The target was a GIY-YIG domain-containing protein from Gammaproteobacteria.

Target sequence: MQTTEDCWFLYMVRTASGALYTGITTDVARRFLQHQQGTGAKALRGKGPLTLVFQCPAGDRSRASKLEYRLKQQPRADKLRLVEQQPDNLLLWLTGQP

Starting nanobody, numbered sequentially along the chain: EVQLLESGGGEVQPGGSLRLSCAASGFTVSDAQMSWYRQAPGKQREWVSYIARSGETYYAESVKGRFTISRDNAKNTLYLQMSSLRAEDTAVYYCAKFRGVPGPGTGGGLFYWGQGTLVTVKP

This is the structural model for those sequences.
């Protein structure tokens, strides 16, 4: 049981078919390796090659979870724009989408 | 063409300080998400610190208050100032650049990694 809060990151992975997966973690490099090795998310199993296409700091776990949920609700076209634009501030970017 | 060269590691007593440097070439350090990672003997590589393109900094809980990430844009160099060092900080420290997507639809990346620099904190 942790007695202190870690910094969480939000990240996105693109599959071989071009599908986009959004997740949160305290260590993006470690989590991405788990996905590549098939020990991560079921949704990514067998979907390789995988590409890590976005990451940003997302605050504590609660804030990261809220950002994850909000990003998952975005249309594919907007997620592709996110990947193209690579913003530092995801919350600001989400509020500026048309 | 992206190259990252760490330096500044060495042996230090508990409670001591070191400053690690990462000289970058092939890109501008302030245009990239930069991180420090470390790998202790027999353990998985773990995230230590991150600096956003904006300059905002973030730390793993185990190093908060003891380590400071910074950069010098004129020298294109990333730094990790370490203080109050402990035996558990003994590790090879790696500079990392998020590879990113250079344009629409191109592959995003794993990180570019430096070769590492060894920090040994004596027991």
């Amino acid at each position: 049981m942790q007695t202190t809060e870690d910094c969480w990151f939000l990240y996105m992975v693109r599959t071989a078919s071009g599908a986009l997966y959004t997740g949160i973690t305290t260590d993006v490099a470690r989590r991405f390796l788990q996905h590549q090795q098939g020990t991560g998310a079921k949704a990514l199993r067998g979907k390789g090659p995988l590409t890590l296409v976005f990451q940003c700091p997302a605050g504590d776990r609660s804030r990261a979870s809220k950002l994850e949920y909000r990003l998952k609700q975005q249309p594919r076209a907007d997620k592709l724009r996110l990947v193209e634009q690579q913003p530092d501030n995801l919350l600001l970017w989400l509020t500026g989408q048309p | 063409e992206v190259q990252l060269l760490e330096s500044g590691g060495g042996e230090v007593q508990p409670g001591g300080s070191l400053r690690l440097s990462c000289a970058a070439s092939g890109f501008t350090v302030s245009d990239a998400q930069m991180s420090w990672y470390r790998q202790a003997p027999g353990k998985q590589r773990e995230w230590v610190s991150y600096i956003a393109r904006s300059g905002e900094t973030y730390y793993a809980e185990s190093v908060k208050g003891r380590f400071t990430i910074s950069r010098d844009n004129a020298k294109n160099t990333l730094y990790l100032q370490m203080s109050s060092l402990r035996a558990e900080d003994t590790a090879v420290y790696y500079c990392a650049k998020f590879r990113g997507v250079p344009g629409p639809g191109t592959g995003g990346g794993l990180f570019y990694w430096g070769q590492g620099t060894l920090v040994t904190v004596k027991p």

All structures and binding outcomes here were computed, and none was measured experimentally.

The first round changed the binder's Gln33 to His in CDR1 and Gly107 to Ser in CDR3, and computed binding went down sharply. Gln33 had hydrogen-bonded to both the backbone and side chain of target Gln55, while Gly107 had only grazed target Thr51. The variant could not be placed reliably on the target. A rigid histidine ring may not reproduce the reach of glutamine's amide, although neither substitution was tested alone.

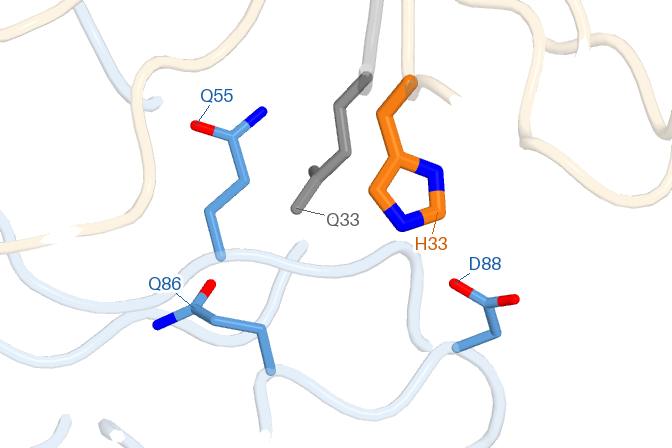
Gln33 to His, with the old side chain gray, the new one orange, and target Gln55, Gln86 and Asp88 blue. The close-ups each come from a single predicted structure, whose polar contacts are dashed; the text counts only contacts that most of the models share.

Round two, Tyr50 to Thr in the binder's CDR2, was predicted to diminish binding greatly. The tyrosine ring had rested against target Phe9 and Pro57, and without it no dependable complex emerged. Threonine was probably too short to cover this nonpolar patch.

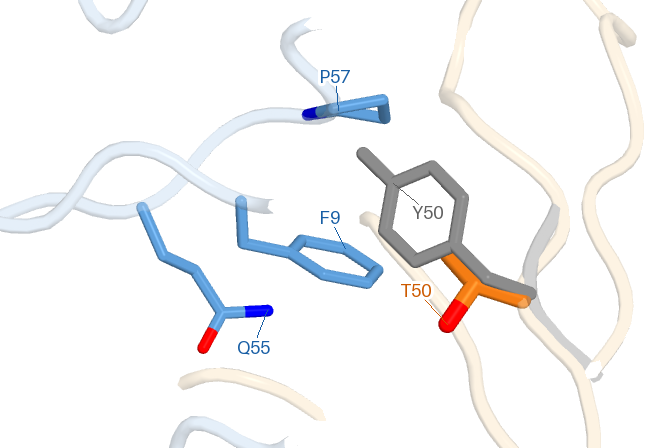
Tyr50 to Thr, with target Phe9, Gln55 and Pro57.

Round three paired Arg53 to Trp with Tyr59 to Phe, both in CDR2, and computed binding fell steeply. Arg53 had formed a salt bridge with target Asp88 and a hydrogen bond to the backbone of target Gln86, whereas Tyr59 had scarcely reached target Cys7. The variant's position was uncertain. Losing the charge pair or adding a bulky indole could explain this, but the substitutions were not separated.

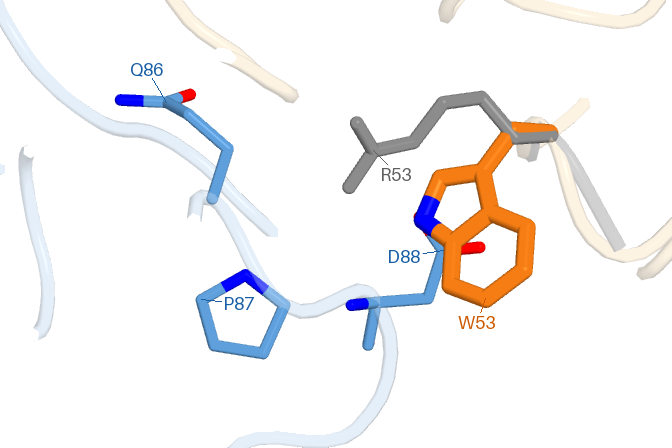
Arg53 to Trp, laid onto the earlier design's pose, with target Gln86, Pro87 and Asp88.

In round four, Val101 to Pro in CDR3 was predicted to boost binding. Valine had only brushed target Val53, but proline packed against both Val53 and Val83. The binder's Pro102 and Leu110 also gained contact with target Thr51 and Leu52, respectively, although CDR2 lost packing against target Gln86 and a backbone hydrogen bond to Asp88. Proline restricts the backbone and may have held the loop in a better-fitting shape. This variant became the best design so far.

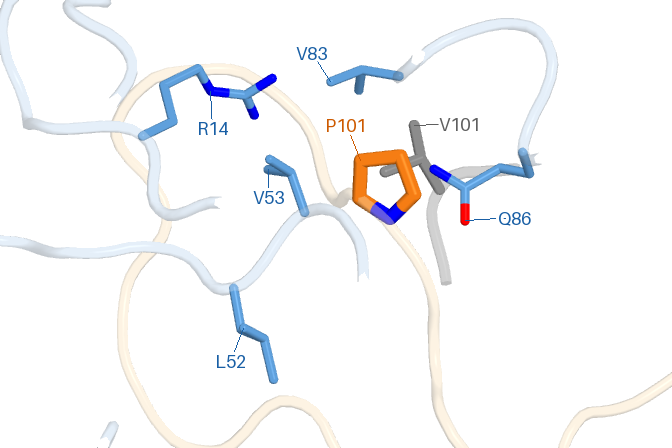
Val101 to Pro, with target Arg14, Val53, Val83 and Gln86.

Round five added Tyr59 to Arg in CDR2 and Phe98 to Leu in CDR3 to that design, and computed binding went far down. Position 59 remained at the fringe of target Cys7. Phe98 had covered target Leu52, Phe54 and Gln55, but leucine missed Phe54. Despite some new contacts further along CDR3, the binder's Gln33 lost its bond to the Gln55 side chain, and Pro101 lost its packing against target Val53 and Val83.

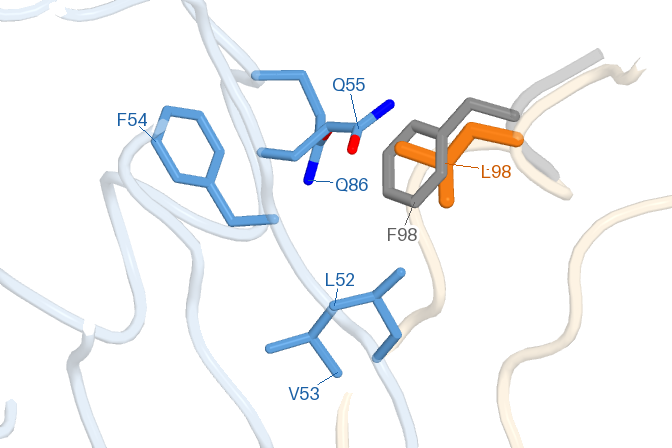
Phe98 to Leu, with target Leu52, Val53, Phe54 and Gln55.

Gln33 to Val in CDR1 and Gly105 to Val in CDR3 came together in round six and were predicted to diminish binding severely. No trustworthy pose resulted. Gly105 had made no lasting target contact, so suspicion fell on position 33, where a valine side chain could not hydrogen-bond to target Gln55.

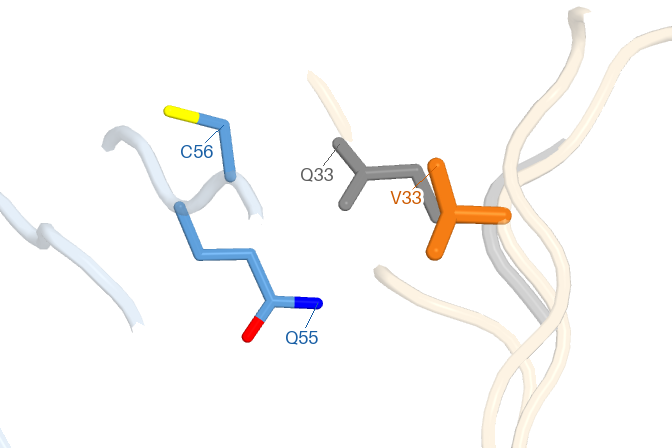
Gln33 to Val, superimposed on the earlier design's pose, with target Gln55 and Cys56.

Round seven tested the binder's Gln33 to Val alone, and computed binding again dropped steeply. The pose was once more unreliable, so this substitution was sufficient without any change at position 105. The likely cause was the removal of the polar partner for target Gln55.

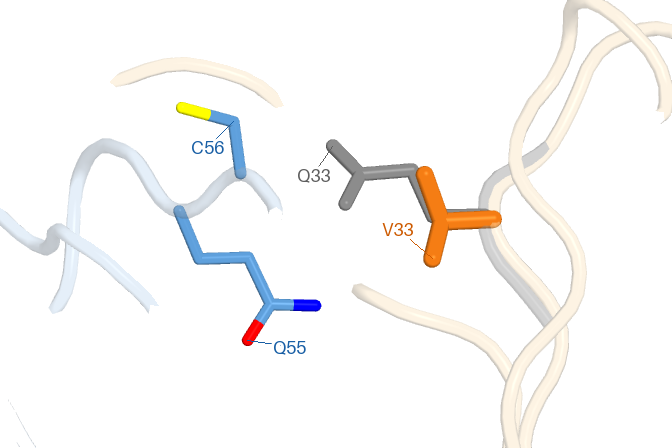
Gln33 to Val, laid onto the earlier design's pose, beside target Gln55 and Cys56.

Round eight combined Phe98 to Leu with Gly103 to Ala in CDR3, and a large loss of binding was predicted. Leucine kept its packing only against target Gln55, while Ala103 merely skimmed target Arg14. The binder's Gln33 again lost a hydrogen bond to Gln55, and Phe111 lost its packing there. Both Leu98 variants had thus fared poorly, suggesting that the aromatic ring covered the target strand and supported neighbouring contacts.

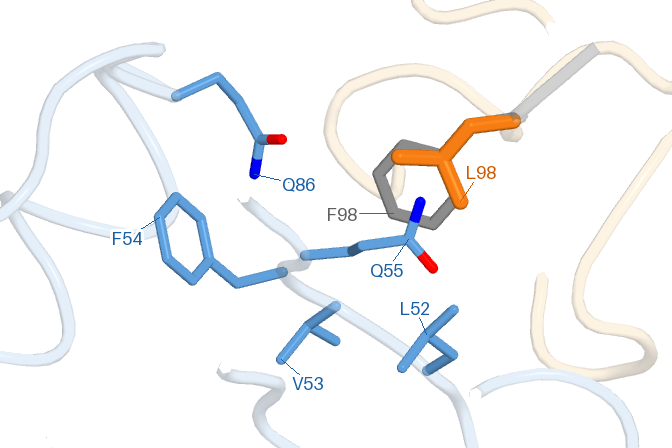
Phe98 to Leu, beside target Leu52, Phe54, Gln55 and Gln86.

With Tyr50 to Thr in CDR2 and Pro102 to Gly in CDR3, round nine sent computed binding sharply down. Threonine hardly reached target Phe9 and Pro57, consistent with round two, and glycine gave up proline's packing against target Thr51. The binder's framework also loosened: Tyr37 and Trp113 left target Ala29, and Trp47 lost its backbone hydrogen bond to target Asp27.

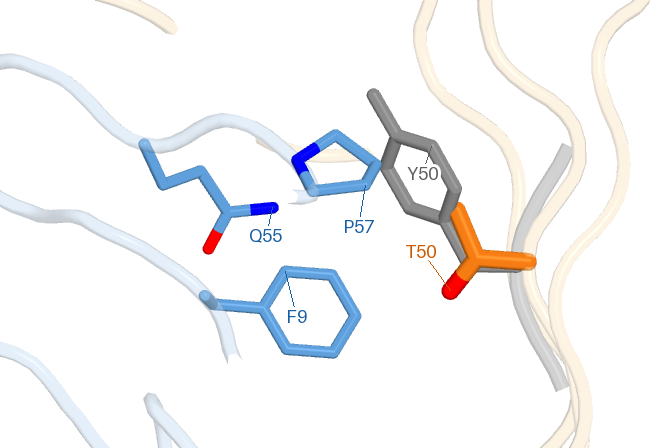
Tyr50 to Thr, beside target Phe9, Gln55 and Pro57.

Round ten changed Thr106 to Gly and Phe111 to Tyr in CDR3, and computed binding went up. Position 106 had no persistent target contact before or after. Tyr111 preserved the ring's packing against target Ala29, Leu52 and Gln55 and added a hydrogen bond to Gln55. The binder's Tyr37 and Gly109 also gained hydrogen bonds to the target backbone at Ala29 and Leu52, respectively. The new hydroxyl plausibly helped, though glycine's flexibility may have contributed. Both substitutions were carried forward.

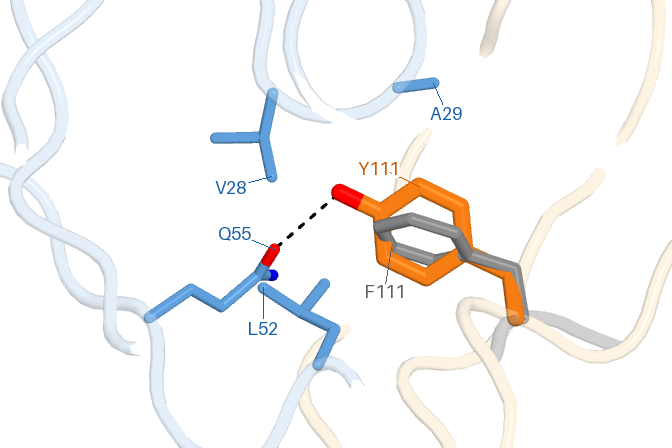
Phe111 to Tyr, with target Val28, Ala29, Leu52 and Gln55.

In round eleven, Pro102 to Ser and Leu110 to Met in CDR3 were together predicted to boost binding. Methionine retained leucine's contacts with target Ala29, Phe32 and Leu52 and also reached Leu33 on the target helix. Serine gave up the packing that Pro102 had by then made against target Arg14, but the backbone of the binder's Pro101 gained a hydrogen bond to that arginine. Either the longer nonpolar side chain or the adjusted loop could have been responsible, and both substitutions entered the best design so far.

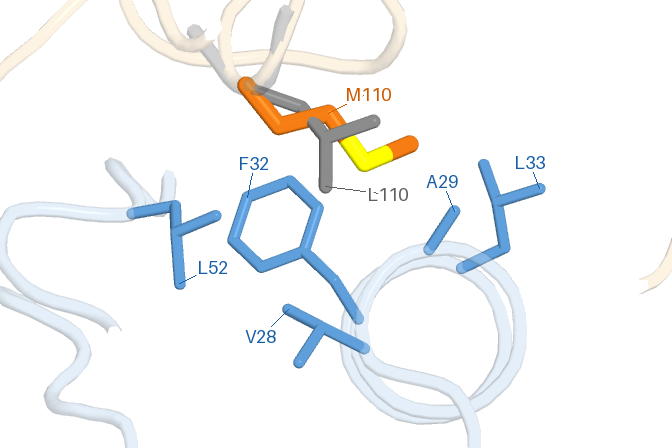
Leu110 to Met, with target Ala29, Phe32, Leu33 and Leu52.

Round twelve changed the binder's Met110 to Lys, which lowered computed binding. Lysine still lay against target Phe32 and Leu52 but lost Ala29 and Leu33. The binder's Tyr37 also lost its hydrogen bond to Ala29, and Phe98 lost contact with target Val53. A charged tip probably suited this hydrophobic patch poorly.

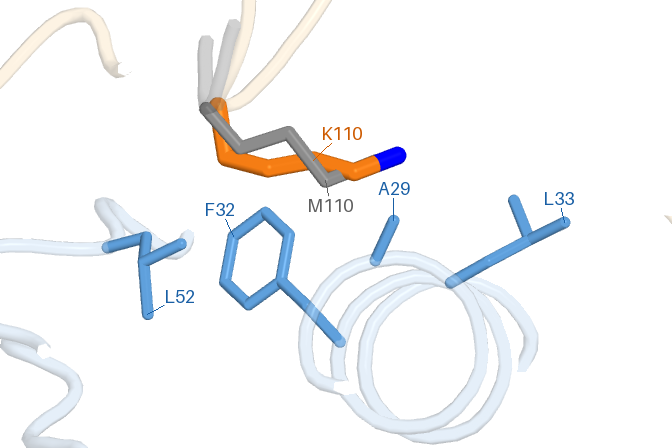
Met110 to Lys, with target Ala29, Phe32, Leu33 and Leu52.

Gln33 to Ser in CDR1 and Gly106 to Asn in CDR3, in round thirteen, were predicted to diminish binding. Serine made neither of glutamine's hydrogen bonds to target Gln55, while position 106 stayed in glancing contact with target Pro49. Although the substitutions were not separated, the contacts suggested that position 33 needed length as well as polarity.

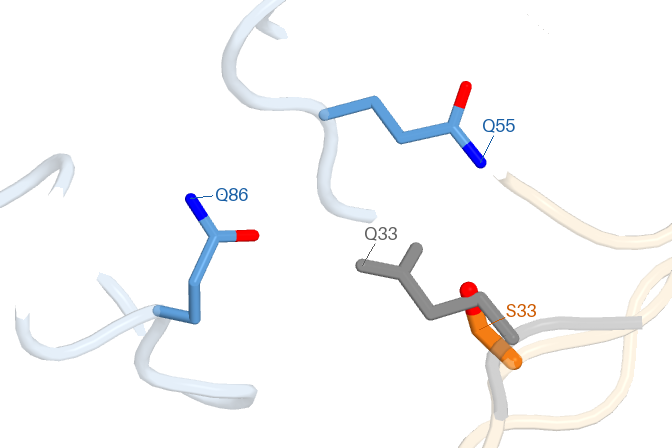
Gln33 to Ser, with target Gln55 and Gln86.

Round fourteen introduced Phe98 to Lys and Gly107 to Phe in CDR3, and computed binding plunged. Phe98 had spanned the target strand from Leu52 to Gln55, and Gly107 had just reached target Gln36. With no credible pose for the variant, the contacts could not distinguish a misplaced charge at position 98 from excess bulk at 107.

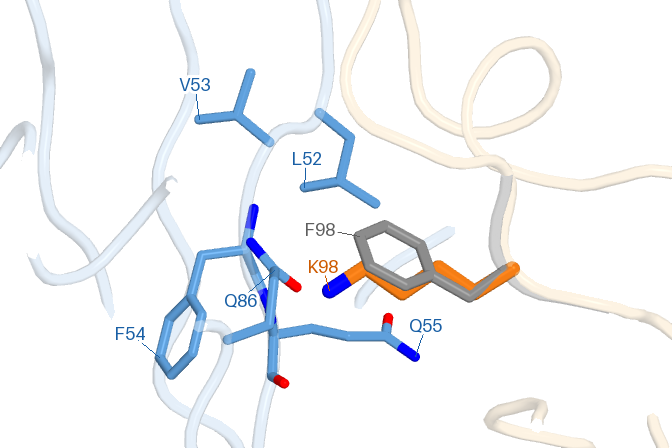
Phe98 to Lys, laid onto the earlier design's pose, with target Leu52, Val53, Phe54 and Gln55.

Round fifteen changed Arg53 to Ser and Tyr58 to Ser in CDR2, and computed binding went down. Ser53 hydrogen-bonded to target Asp88, but the salt bridge and the bond to the target's Gln86 backbone disappeared. Ser58 only grazed target Cys7 and Pro57, where the tyrosine ring had packed. Either shortened side chain could have accounted for the decline.

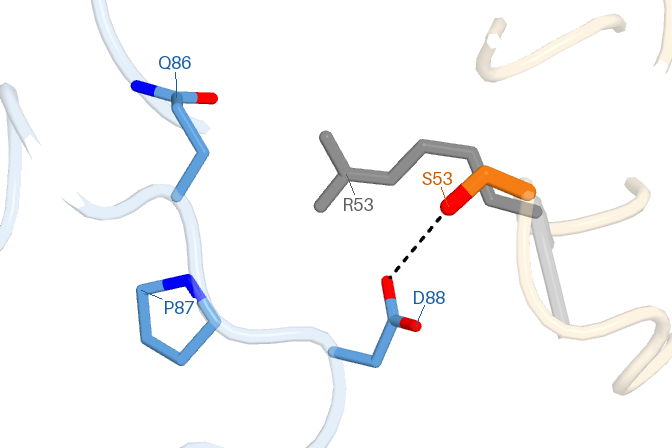
Arg53 to Ser, with target Gln86, Pro87 and Asp88.

Ser54 to Tyr in CDR2, in round sixteen, left computed binding essentially unchanged. The ring packed against target Asp88, which serine had scarcely touched, while the binder's Met110 lost contact with target Leu33. These changes may have offset each other, and the substitution was not kept.

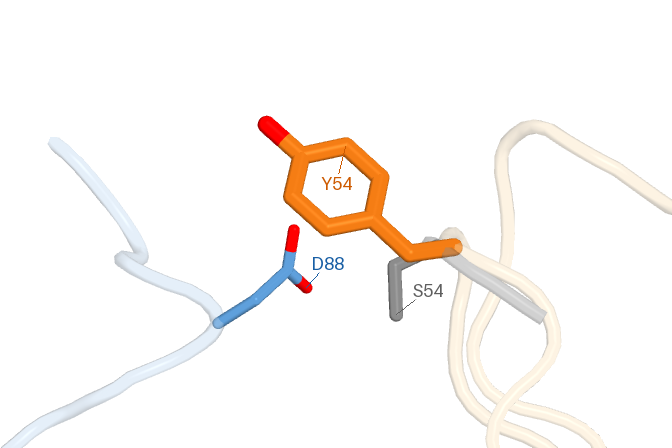
Ser54 to Tyr, with target Asp88.

Round seventeen tried Tyr59 to Trp in CDR2, and predicted binding stayed about level. Tyrosine had only brushed target Cys7, whereas tryptophan lay against target Met1 and Gln2 and made a backbone hydrogen bond to Gln2. The binder's Met110 again lost target Leu33. Chain ends are often mobile, so the new contacts may have been worth little. This substitution was also left out.

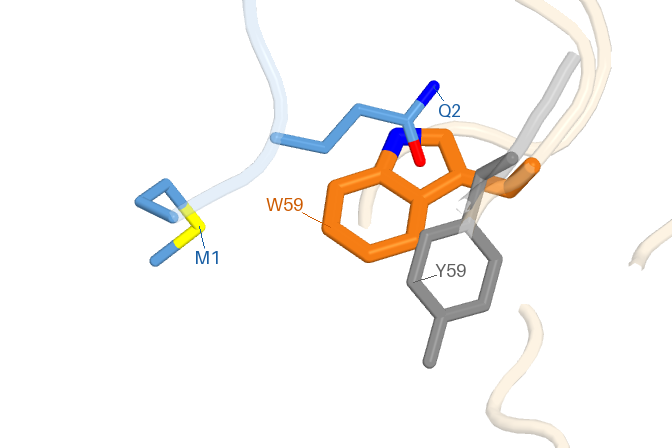
Tyr59 to Trp, with target Met1 and Gln2.

The best design overall was the one from round eleven, with computed binding far above that of the start. It carried Val101 to Pro, Pro102 to Ser, Thr106 to Gly, Leu110 to Met and Phe111 to Tyr, all in CDR3, and its interface was predicted with confidence.

Final sequence: EVQLLESGGGEVQPGGSLRLSCAASGFTVSDAQMSWYRQAPGKQREWVSYIARSGETYYAESVKGRFTISRDNAKNTLYLQMSSLRAEDTAVYYCAKFRGPSGPGGGGGMYYWGQGTLVTVKP

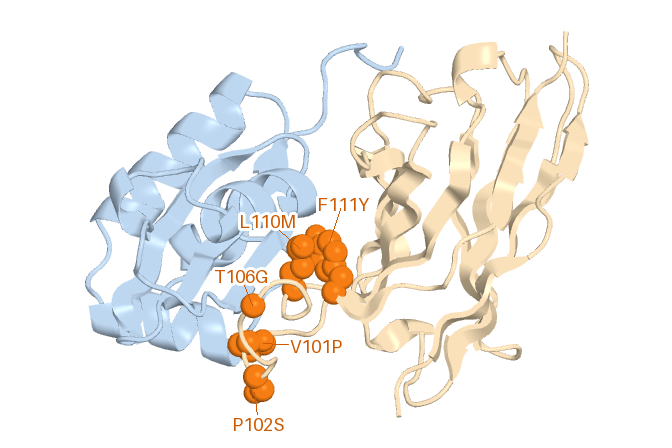
The final complex, with the target pale blue, the binder pale orange, and side chains that differ from the start as orange spheres.

Against this target, the predictions favored a binder that covered the strand from Leu52 to Gln55 with rings and gave Gln55 hydrogen-bonding partners. On the binder, that meant glutamine at 33, phenylalanine at 98, proline at 101 and, as part of a paired substitution, tyrosine at 111. They also favored a long, uncharged side chain such as methionine at 110, facing target Ala29, Phe32 and Leu33, with the binder's Tyr37 and Trp113 alongside at Ala29. The binder's aromatic Trp47, Tyr50 and Tyr58 covered the patch formed by target Cys7, Phe9 and Pro57, and its Arg53 supplied a positive charge opposite target Asp88.

The predictions disfavored valine at binder position 33, threonine at 50 and lysine at 110, each tested alone. They also went against combinations that put histidine or serine at 33, removed the ring at 58 or 98, or replaced Arg53. Larger aromatic residues at 54 and 59 added contacts at the edge of the interface without any clear gain in predicted binding.